Researcher: The target is a bacterial HMA domain-containing protein, with this sequence: MHTTQRLTIPIDGLGCGGALRAEGVLSRLPGVIRAYVNPATEMGYVEYDPGQFDLSHLRSALARAGFEAGPPSIR

The starting antibody Fv, numbered sequentially along each chain, is: VH: QVQLVQSGAEVKKPGSSVKVSCKASGYTSTYDLVNWVRQAPGQGLEWMGWIIPHNGKTYYNPKFKGRVTITADKSTSTAYMELSSLRSEDTAVYYCAREYGGPAMEYWGQGTTVTVSS VL: DIVMTQSPDSLAVSLGERATINCRSSQSFSSSSSKNALEWYQQKPGQPPKLLIYKASTRASGVPDRFSGSGSGTDFTLTISSLQAEDVAVYYCFHSGSDLFTFGGGTKVEIK

Computed backbone of the complex, before any changes:
């Protein structure tokens, strides 16, 4: 049984180099296994351990880094 | 599960247009990127463009710039690809392919054969 | 523009032997997100493609362990560790780490 989950999240305000910075923010969050931010689509993709990852802090972490994010969609 | 069902086969004359639909059923999100991919007989796969249904943003392969239009109807979970000014080399199977919470095309439609007869 | 070059164009491998397919991009991607934005798709005759590997090395759900992906940046490899009869197909790499999403030309795998 998989203990990992994944989500997508739209991220505004990426600009030059923003995808790398946003990806770094996501990757350092507790419970995140892999993170990817596509600069062309401006979508973030996060694979995470739900036992360690606190979804409620996702958008605030991005906001503290200067990004504006929509609500995540979980699978 | 998610299932993508595409509209039926089409036979078109050169210079006309075709519009292929791709309806998703099951658990989907308007964040799921929808790609359109075609394959001419005996040839490889060719990416045409994508749409994000959530905001309607699109990006097209420059090879098709000006001839392809991709749209989405969020209320029916249906994406559309329209290819105009058809030529015989546009004869192909056209696929829609959709993300499912990850950055890859996890679900594919059955394909729609478009034949452009000269 | 990114060109994805697959080699070989076709490959004949005995049942149970290892098949190796290469994919090289025309551009080097240095970021961790972009360098791993490579997927492998399997297509059998008369069927739509099926996702095998994403992010260069992550197997999609339900894909047998004999399929593995490796590489980063410009050079990527799909390996089938022990070829089965049902693995006869055309394999495509696909890169989505930039504005232009691009398929490789495909590699046909056959039983020798």
């Amino acid at each position: 049984m998989h203990t990992t989950q994944r989500l997508t999240i739209p991220i505004d305000g990426l600009g030059c180099g923003g995808a790398l910075r946003a990806e770094g923010v996501l990757s350092r969050l507790p419970g995140v296994i892999r993170a990817y931010v596509n600069p062309a689509t401006e979508m973030g993709y996060v694979e995470y351990d739900p036992g360690q990852f606190d979804l409620s802090h996702l958008r605030s972490a991005l906001a503290r880094a200067g990004f504006e994010a929509g609500p995540p969609s979980i699978r | 599960q998610v299932q993508l069902v595409q509209s039926g086969a089409e036979v078109k004359k050169p210079g006309s247009s075709v519009k292929v639909s791709c309806k998703a059923s099951g658990y989907t999100s308007t964040y799921d990127l929808v790609n359109w991919v075609r394959q001419a007989p005996g040839q490889g796969l060719e990416w045409m463009g994508w749409i994000i249904p959530h905001n309607g943003k699109t990006y097209y392969n420059p090879k098709f710039k000006g001839r392809v239009t991709i749209t989405a109807d969020k209320s029916t979970s249906t994406a559309y690809m329209e290819l105009s000014s058809l030529r015989s080399e546009d004869t192909a199977v056209y696929y829609c392919a959709r993300e499912y919470g990850g950055p890859a095309m996890e679900y594919w439609g059955q394909g729609t054969t478009v034949t452009v007869s000269s | 523009d990114i060109v994805m070059t697959q080699s070989p164009d076709s490959l004949a491998v005995s049942l149970g032997e290892r098949a190796t397919i290469n994919c090289r991009s025309s551009q080097s991607f240095s970021s961790s997100s972009s360098k791993n934005a490579l997927e492998w798709y399997q297509q059998k005759p008369g069927q739509p493609p099926k996702l095998l590997i994403y992010k260069a090395s992550t197997r999609a759900s339900g894909v047998p362990d004999r399929f593995s992906g490796s590489g980063s940046g410009t050079d990527f490899t799909l390996t089938i560790s022990s070829l089965q009869a049902e693995d006869v197909a055309v394999y495509y790499c696909f890169h989505s780490g930039s504005d232009l999403f691009t398929f490789g030309g495909g590699t046909k795998v056959e039983i020798k």

Modeller: Every structure here, and every gain, loss or lack of change in affinity, is a computational estimate rather than a measurement.

Researcher: What happens with VH Y27L and VH I52V together?

Modeller: The pair is expected to reduce affinity. In the starting design, VH Tyr27 in CDR-H1 hydrogen-bonds to the backbone of target Ile74 and rests against Arg75, while VH Ile52 in CDR-H2 contacts target Thr41 and Met43. Leucine has no hydroxyl to offer, and valine has a shorter reach. Either could matter, but the variant cannot be placed reliably on the target, so its contacts are unknown. The starting design remains the baseline.

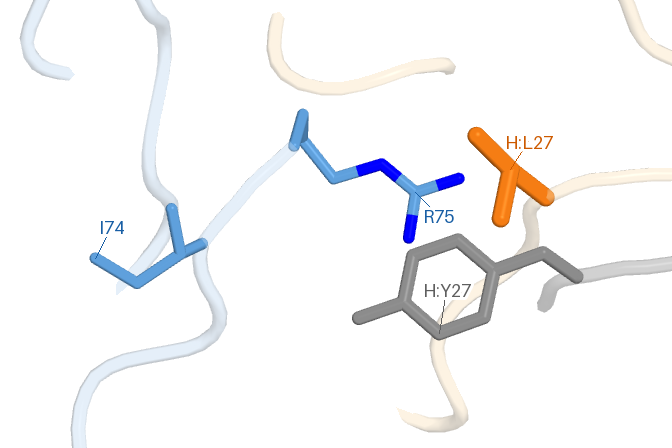
VH Y27L near target Ile74 and Arg75, with the old side chain in gray, the new one in orange and target residues in blue. Throughout, dashed lines are the polar contacts of just the one model drawn; only those that persist from model to model count as bonds in the text.

Researcher: What about VH H54Y, in CDR-H2?

Modeller: This substitution is expected to enhance affinity. The histidine makes no consistent contact, whereas tyrosine lies against target Pro10. Aromatic rings pair well with proline rings, which probably explains the gain. This variant becomes the baseline.

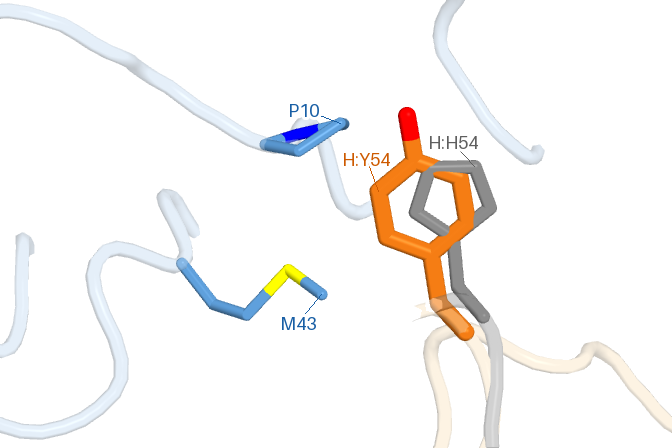
VH H54Y with target Pro10 and Met43.

Researcher: How does VH D32S fare?

Modeller: A large reduction in affinity is expected. VH Asp32, in CDR-H1, forms a salt bridge with target Arg75, and serine is shorter and uncharged. The variant has no dependable modelled pose, but losing that charge pairing is the likely cause. Aspartate stays.

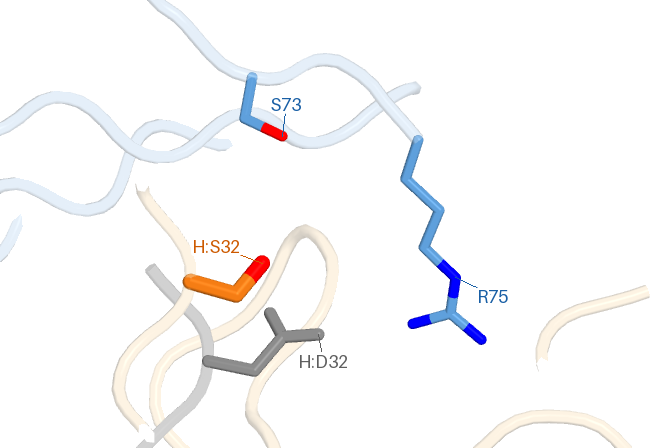
VH D32S with target Ser73 and Arg75.

Researcher: And VH S29F, in the same loop?

Modeller: It is expected to reduce affinity sharply. VH Ser29 hydrogen-bonds to target Ser73. Phenylalanine cannot make that bond and may be too bulky for the spot, though the modelled complex is too uncertain to show it. The baseline keeps serine.

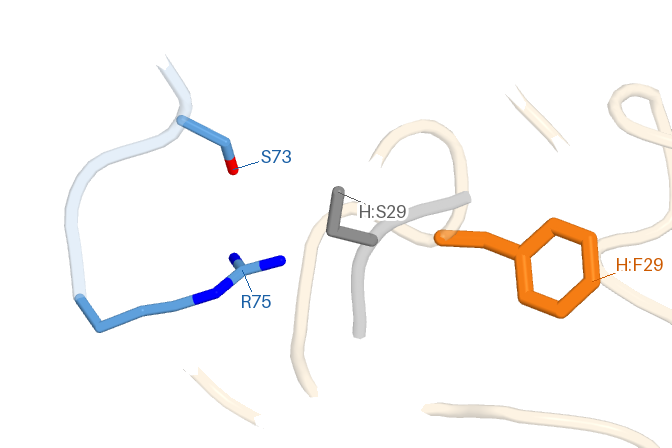
VH S29F with target Ser73 and Arg75.

Researcher: What does VH P103R do in CDR-H3?

Modeller: Affinity is expected to fall steeply. VH Pro103 nestles against target Tyr36 and Tyr45. Arginine replaces a compact ring that restrains the backbone with a long, charged chain, plausibly upsetting both fit and loop shape. No trustworthy pose emerges, and proline is retained.

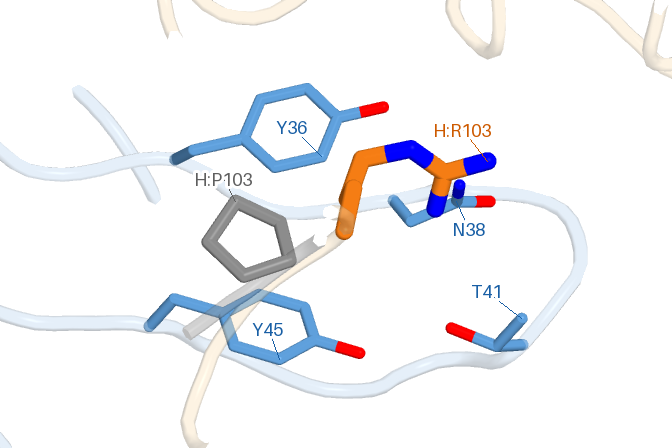
VH P103R, with the variant overlaid on the earlier design's pose, beside target Tyr36, Asn38, Thr41 and Tyr45.

Researcher: What about combining VL K55Y and VL G97A?

Modeller: Together they are expected to enhance affinity greatly. VL Lys55, in CDR-L2, sits against target Arg34, putting positive charges side by side. Tyrosine keeps that contact without the charge and also reaches target Tyr36. In CDR-L3, VL Gly97 grazes target Tyr36 and Asn38, while alanine grazes Pro39. Relief of repulsion is an appealing explanation, but alanine may also steady its loop, and their contributions cannot be separated. Both enter the baseline.

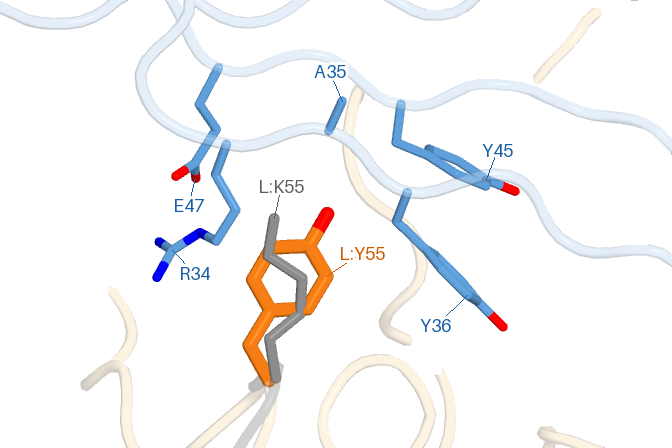
VL K55Y with target Arg34, Ala35, Tyr36, Tyr45 and Glu47.

Researcher: Suppose VH I52V is paired with VL A37Y?

Modeller: Affinity is expected to stay about the same. Valine keeps target Thr41 but lets go of Met43, which VH Tyr54 now touches. In CDR-L1, tyrosine turns alanine's faint contact with target Tyr36 into a fuller one, while the backbone hydrogen bond from VL Ser96 to target Asn38 disappears. Gains and losses may cancel, and neither substitution is kept.

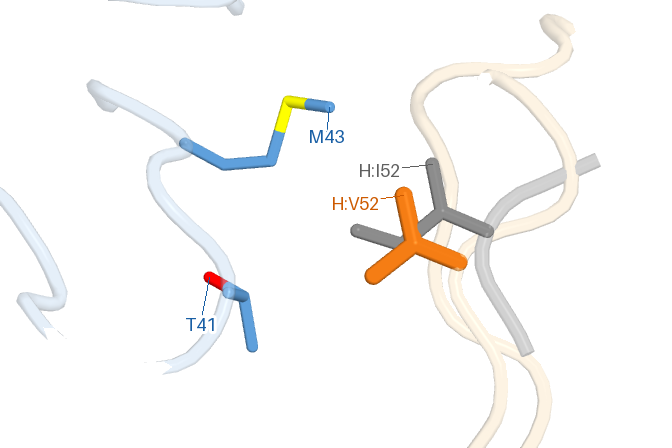
VH I52V with target Thr41 and Met43.

Researcher: How about VL T58D, in CDR-L2?

Modeller: No real change in affinity is expected. Threonine's hydrogen bond to target Arg34 becomes a salt bridge, but the aspartate also lies near the negatively charged target Glu47. Repulsion there probably offsets the attraction, so the baseline stands.

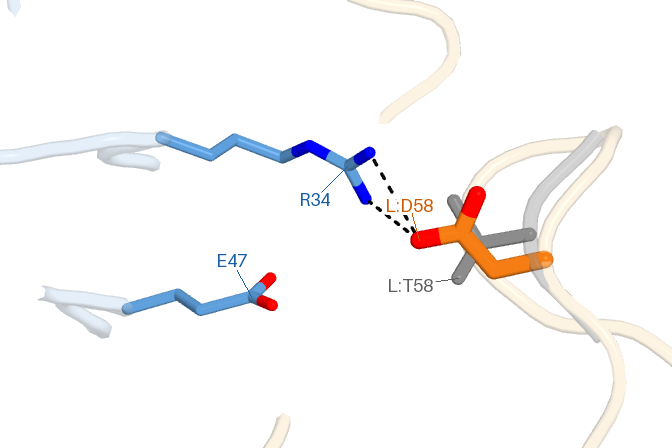
VL T58D with target Arg34 and Glu47.

Researcher: What comes of VH G102L, in CDR-H3?

Modeller: Leucine here is expected to enhance affinity. Glycine only skims target Arg6, Thr8 and Tyr45, whereas leucine settles against Arg6 and Glu47, whose side chains have nonpolar stretches despite their charged tips. Elsewhere, VL Ser33 and Ser34 gain hydrogen bonds to target Glu23, while VH Ile52 loses target Met43 and VL Thr58 loses its bond to target Arg34. The benefit may combine local filling with this wider adjustment. It is the new baseline.

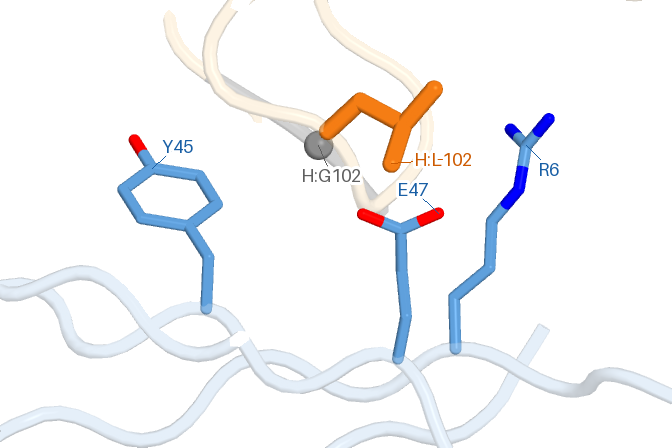
VH G102L with target Arg6, Tyr45 and Glu47.

Researcher: And VH Y31K, in CDR-H1?

Modeller: The expected result is reduced affinity. VH Tyr31 spreads across target Thr8, Pro10, Met43, Pro71, Pro72 and Ser73, and hydrogen-bonds to the Pro71 backbone. Lysine keeps that bond but no longer lies against Thr8, Pro71 or Pro72. The VL bonds to target Glu23 also go, despite gains such as a salt bridge between VH Lys57 and target Glu42. A broad ring seems to suit this proline-rich patch better, and tyrosine stays.

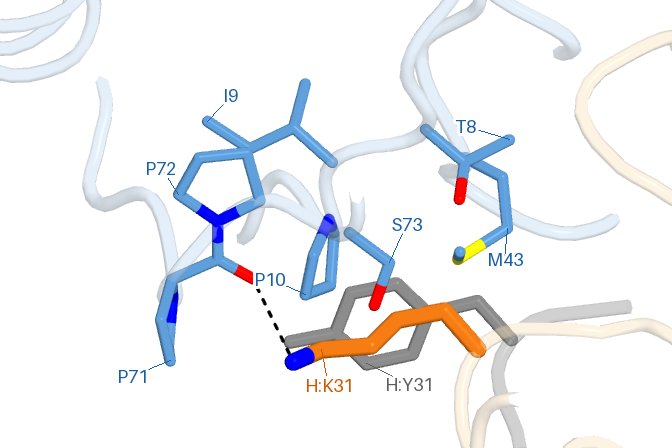
VH Y31K with target Thr8, Pro10, Met43, Pro71, Pro72 and Ser73.

Researcher: What does VH L102M do?

Modeller: Methionine is expected to reduce affinity relative to leucine. It still contacts target Arg6 but not Glu47. VL Tyr54 also loses its hydrogen bond to target Glu47, and VL Ser34 its bonds to target Glu23. Leucine's branched shape apparently fits better than a flexible, unbranched chain, so it remains.

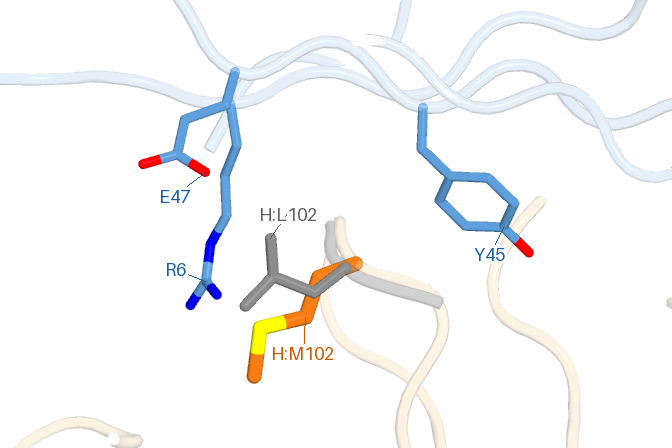
VH L102M with target Arg6, Tyr45 and Glu47.

Researcher: What about VH P103L?

Modeller: It is expected to reduce affinity substantially. Leucine preserves proline's contacts with target Tyr36 and Tyr45 and adds Asn38. However, the backbones of VL Ala97 and Ser98 lose their hydrogen bonds to target Tyr36 and Asn38, respectively, and VL Ser34 loses one to target Glu23. Extra bulk or an altered loop may displace the light chain. The baseline is unchanged.

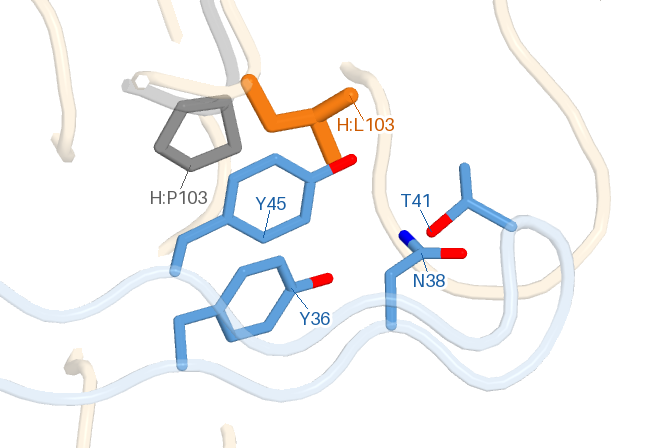
VH P103L with target Tyr36, Asn38, Thr41 and Tyr45.

Researcher: How do VH I52L and VH G101R fare together?

Modeller: That combination is expected to reduce affinity. Leucine trades contact with target Thr41 for Met43. VH Gly101, in CDR-H3, lightly brushes target Arg6, Leu7, Thr8, Tyr45 and Arg75. Arginine presses against Arg6 and Arg75 and bonds to the Arg75 backbone, but brings its positive charge near that of Arg6. Among other shifts, the backbone hydrogen bond of VH Tyr100 moves from target Arg6 to Arg75, and VH Ser29 releases target Ser73. Repulsion and crowding are plausible, though neither substitution can be blamed alone. Both are dropped.

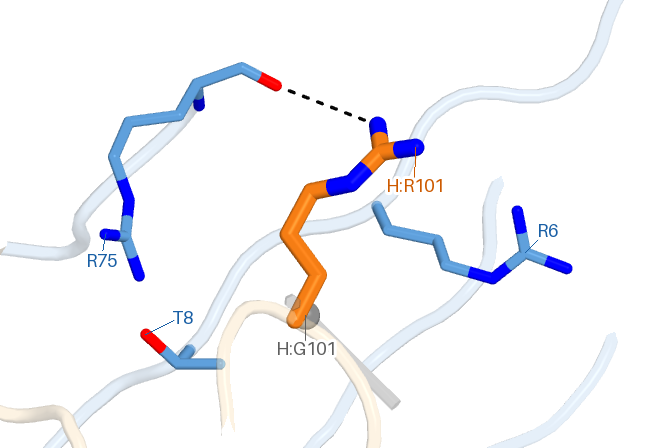
VH G101R with target Arg6, Thr8 and Arg75.

Researcher: And VH G101M by itself?

Modeller: A large drop in affinity is expected. Methionine makes fuller contact than glycine, lying against target Arg6, Leu7, Thr8, Ile74 and Arg75. Yet VH Tyr100 again switches its backbone bond from Arg6 to Arg75, VH Tyr27 loses its bond to target Ile74, and VH Leu102 leaves target Glu47. Since this side chain is neutral, the problem shared with arginine is probably bulk, or loss of glycine's backbone freedom. Glycine stays.

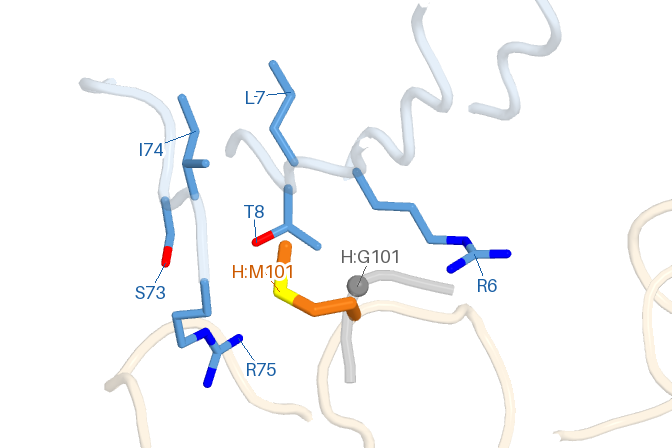
VH G101M with target Arg6, Leu7, Thr8, Ser73, Ile74 and Arg75.

Researcher: What happens with VH P103W?

Modeller: Tryptophan is expected to reduce affinity by a wide margin. Like proline, it contacts target Tyr36 and Tyr45, but VL Tyr55 loses target Tyr36 and VL Ser34 loses its bonds to target Glu23, although VL Thr58 regains its bond to target Arg34. With arginine, leucine and tryptophan all faring poorly, proline's compactness or rigidity seems to be what counts, and it is kept.

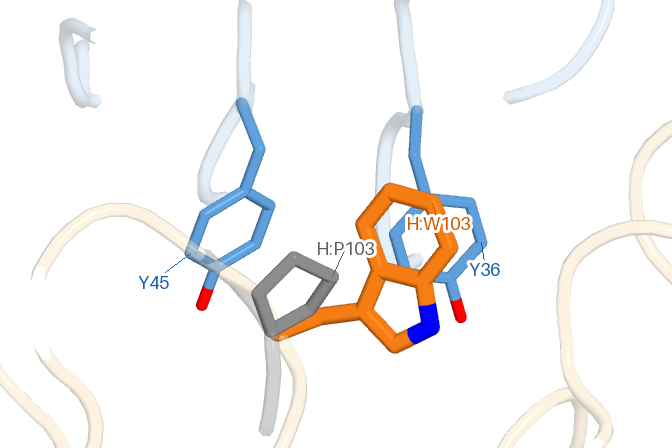
VH P103W with target Tyr36 and Tyr45.

Researcher: What about VL S31T with VL S96D?

Modeller: Much reduced affinity is expected for this pair. In CDR-L1, threonine only grazes target Leu20, as serine does. In CDR-L3, aspartate keeps the backbone hydrogen bond to target Asn38. The substituted residues' own contacts therefore don't explain the result. Nearby, though, VL Ala97 and Ser98 lose their backbone bonds to target Tyr36 and Asn38, and VL Ser34 loses a bond to target Glu23. Either substitution might be disturbing these loops, and neither is carried forward.

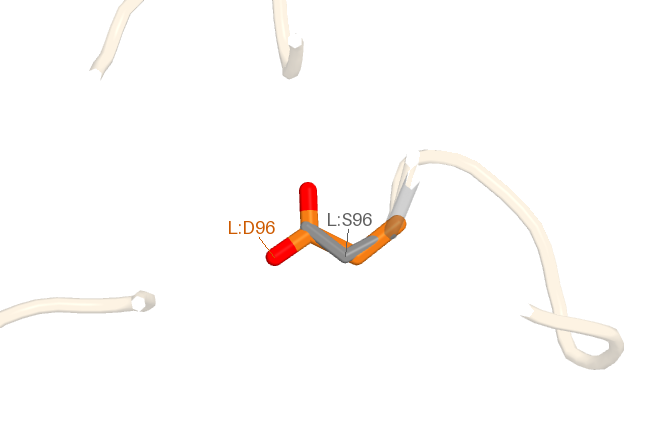
VL S96D, with no target residue near enough to be drawn.

Researcher: And VL S32I, in CDR-L1?

Modeller: This is expected to leave affinity essentially unchanged. Serine sits at the fringe of target Ala19, Leu20 and Pro39. Isoleucine makes firmer contact with Pro39, but VH Tyr31 loses target Pro72, perhaps an even trade. The baseline holds.

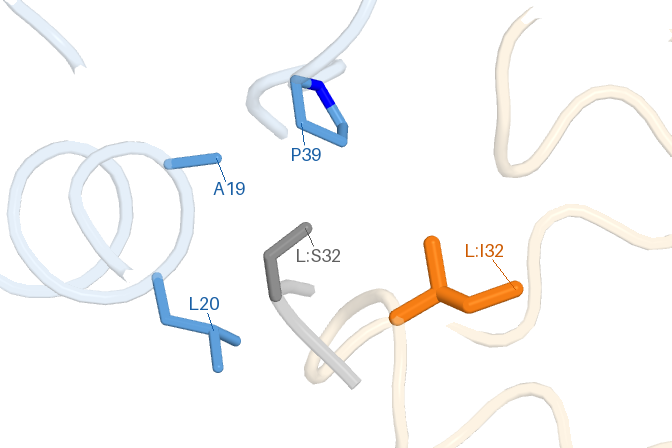
VL S32I with target Ala19, Leu20 and Pro39.

Researcher: Which design is best overall?

Modeller: The one carrying VH H54Y, VH G102L, VL K55Y and VL G97A. It is expected to enhance affinity greatly over the starting design, and its interface is predicted with confidence. Its sequence is: VH: QVQLVQSGAEVKKPGSSVKVSCKASGYTSTYDLVNWVRQAPGQGLEWMGWIIPYNGKTYYNPKFKGRVTITADKSTSTAYMELSSLRSEDTAVYYCAREYGLPAMEYWGQGTTVTVSS VL: DIVMTQSPDSLAVSLGERATINCRSSQSFSSSSSKNALEWYQQKPGQPPKLLIYYASTRASGVPDRFSGSGSGTDFTLTISSLQAEDVAVYYCFHSASDLFTFGGGTKVEIK

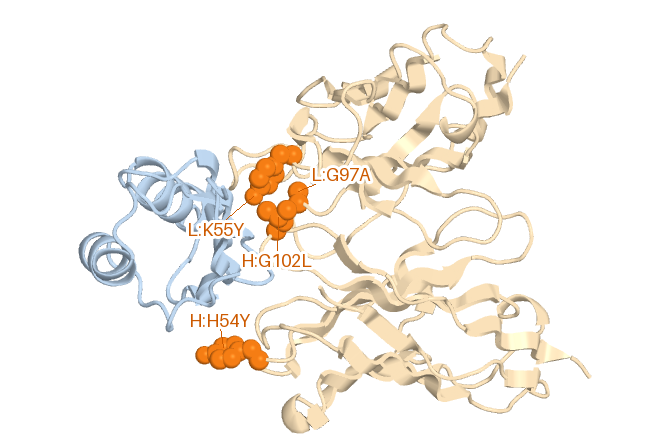
The whole final complex, with the target in pale blue, the binder in pale orange and side chains that differ from the start as orange spheres.

Researcher: So what does this target want from a binder?

Modeller: Along the target's C-terminal loop, the predictions favor an acidic VH Asp32 for Arg75, a small polar VH Ser29 for Ser73, and a broad aromatic VH Tyr31 over the prolines, with VH Tyr54 also covering target Pro10. VH Tyr27 looks worth keeping, though it is never changed alone.

Against the target's strands, they favor a particular CDR-H3 shape: glycine at VH 101, branched leucine at VH 102 against Arg6 and Glu47, and proline at VH 103 against Tyr36 and Tyr45. VH Glu99 and Glu106 bond to target Tyr45 and Arg6, but are untested. On the light chain, they favor VL Tyr55 beside target Arg34 and Tyr36, together with VL Ala97, and preserving the CDR-L3 backbone bonds to Tyr36 and Asn38 and the CDR-L1 serine bonds to Glu23.

They argue against bulk at VH 29, 101 and 103, and probably against positive charge beside the target's arginines. An added contact or salt bridge offers little predicted benefit when it brings repulsion or costs the neighbouring loops their hydrogen bonds.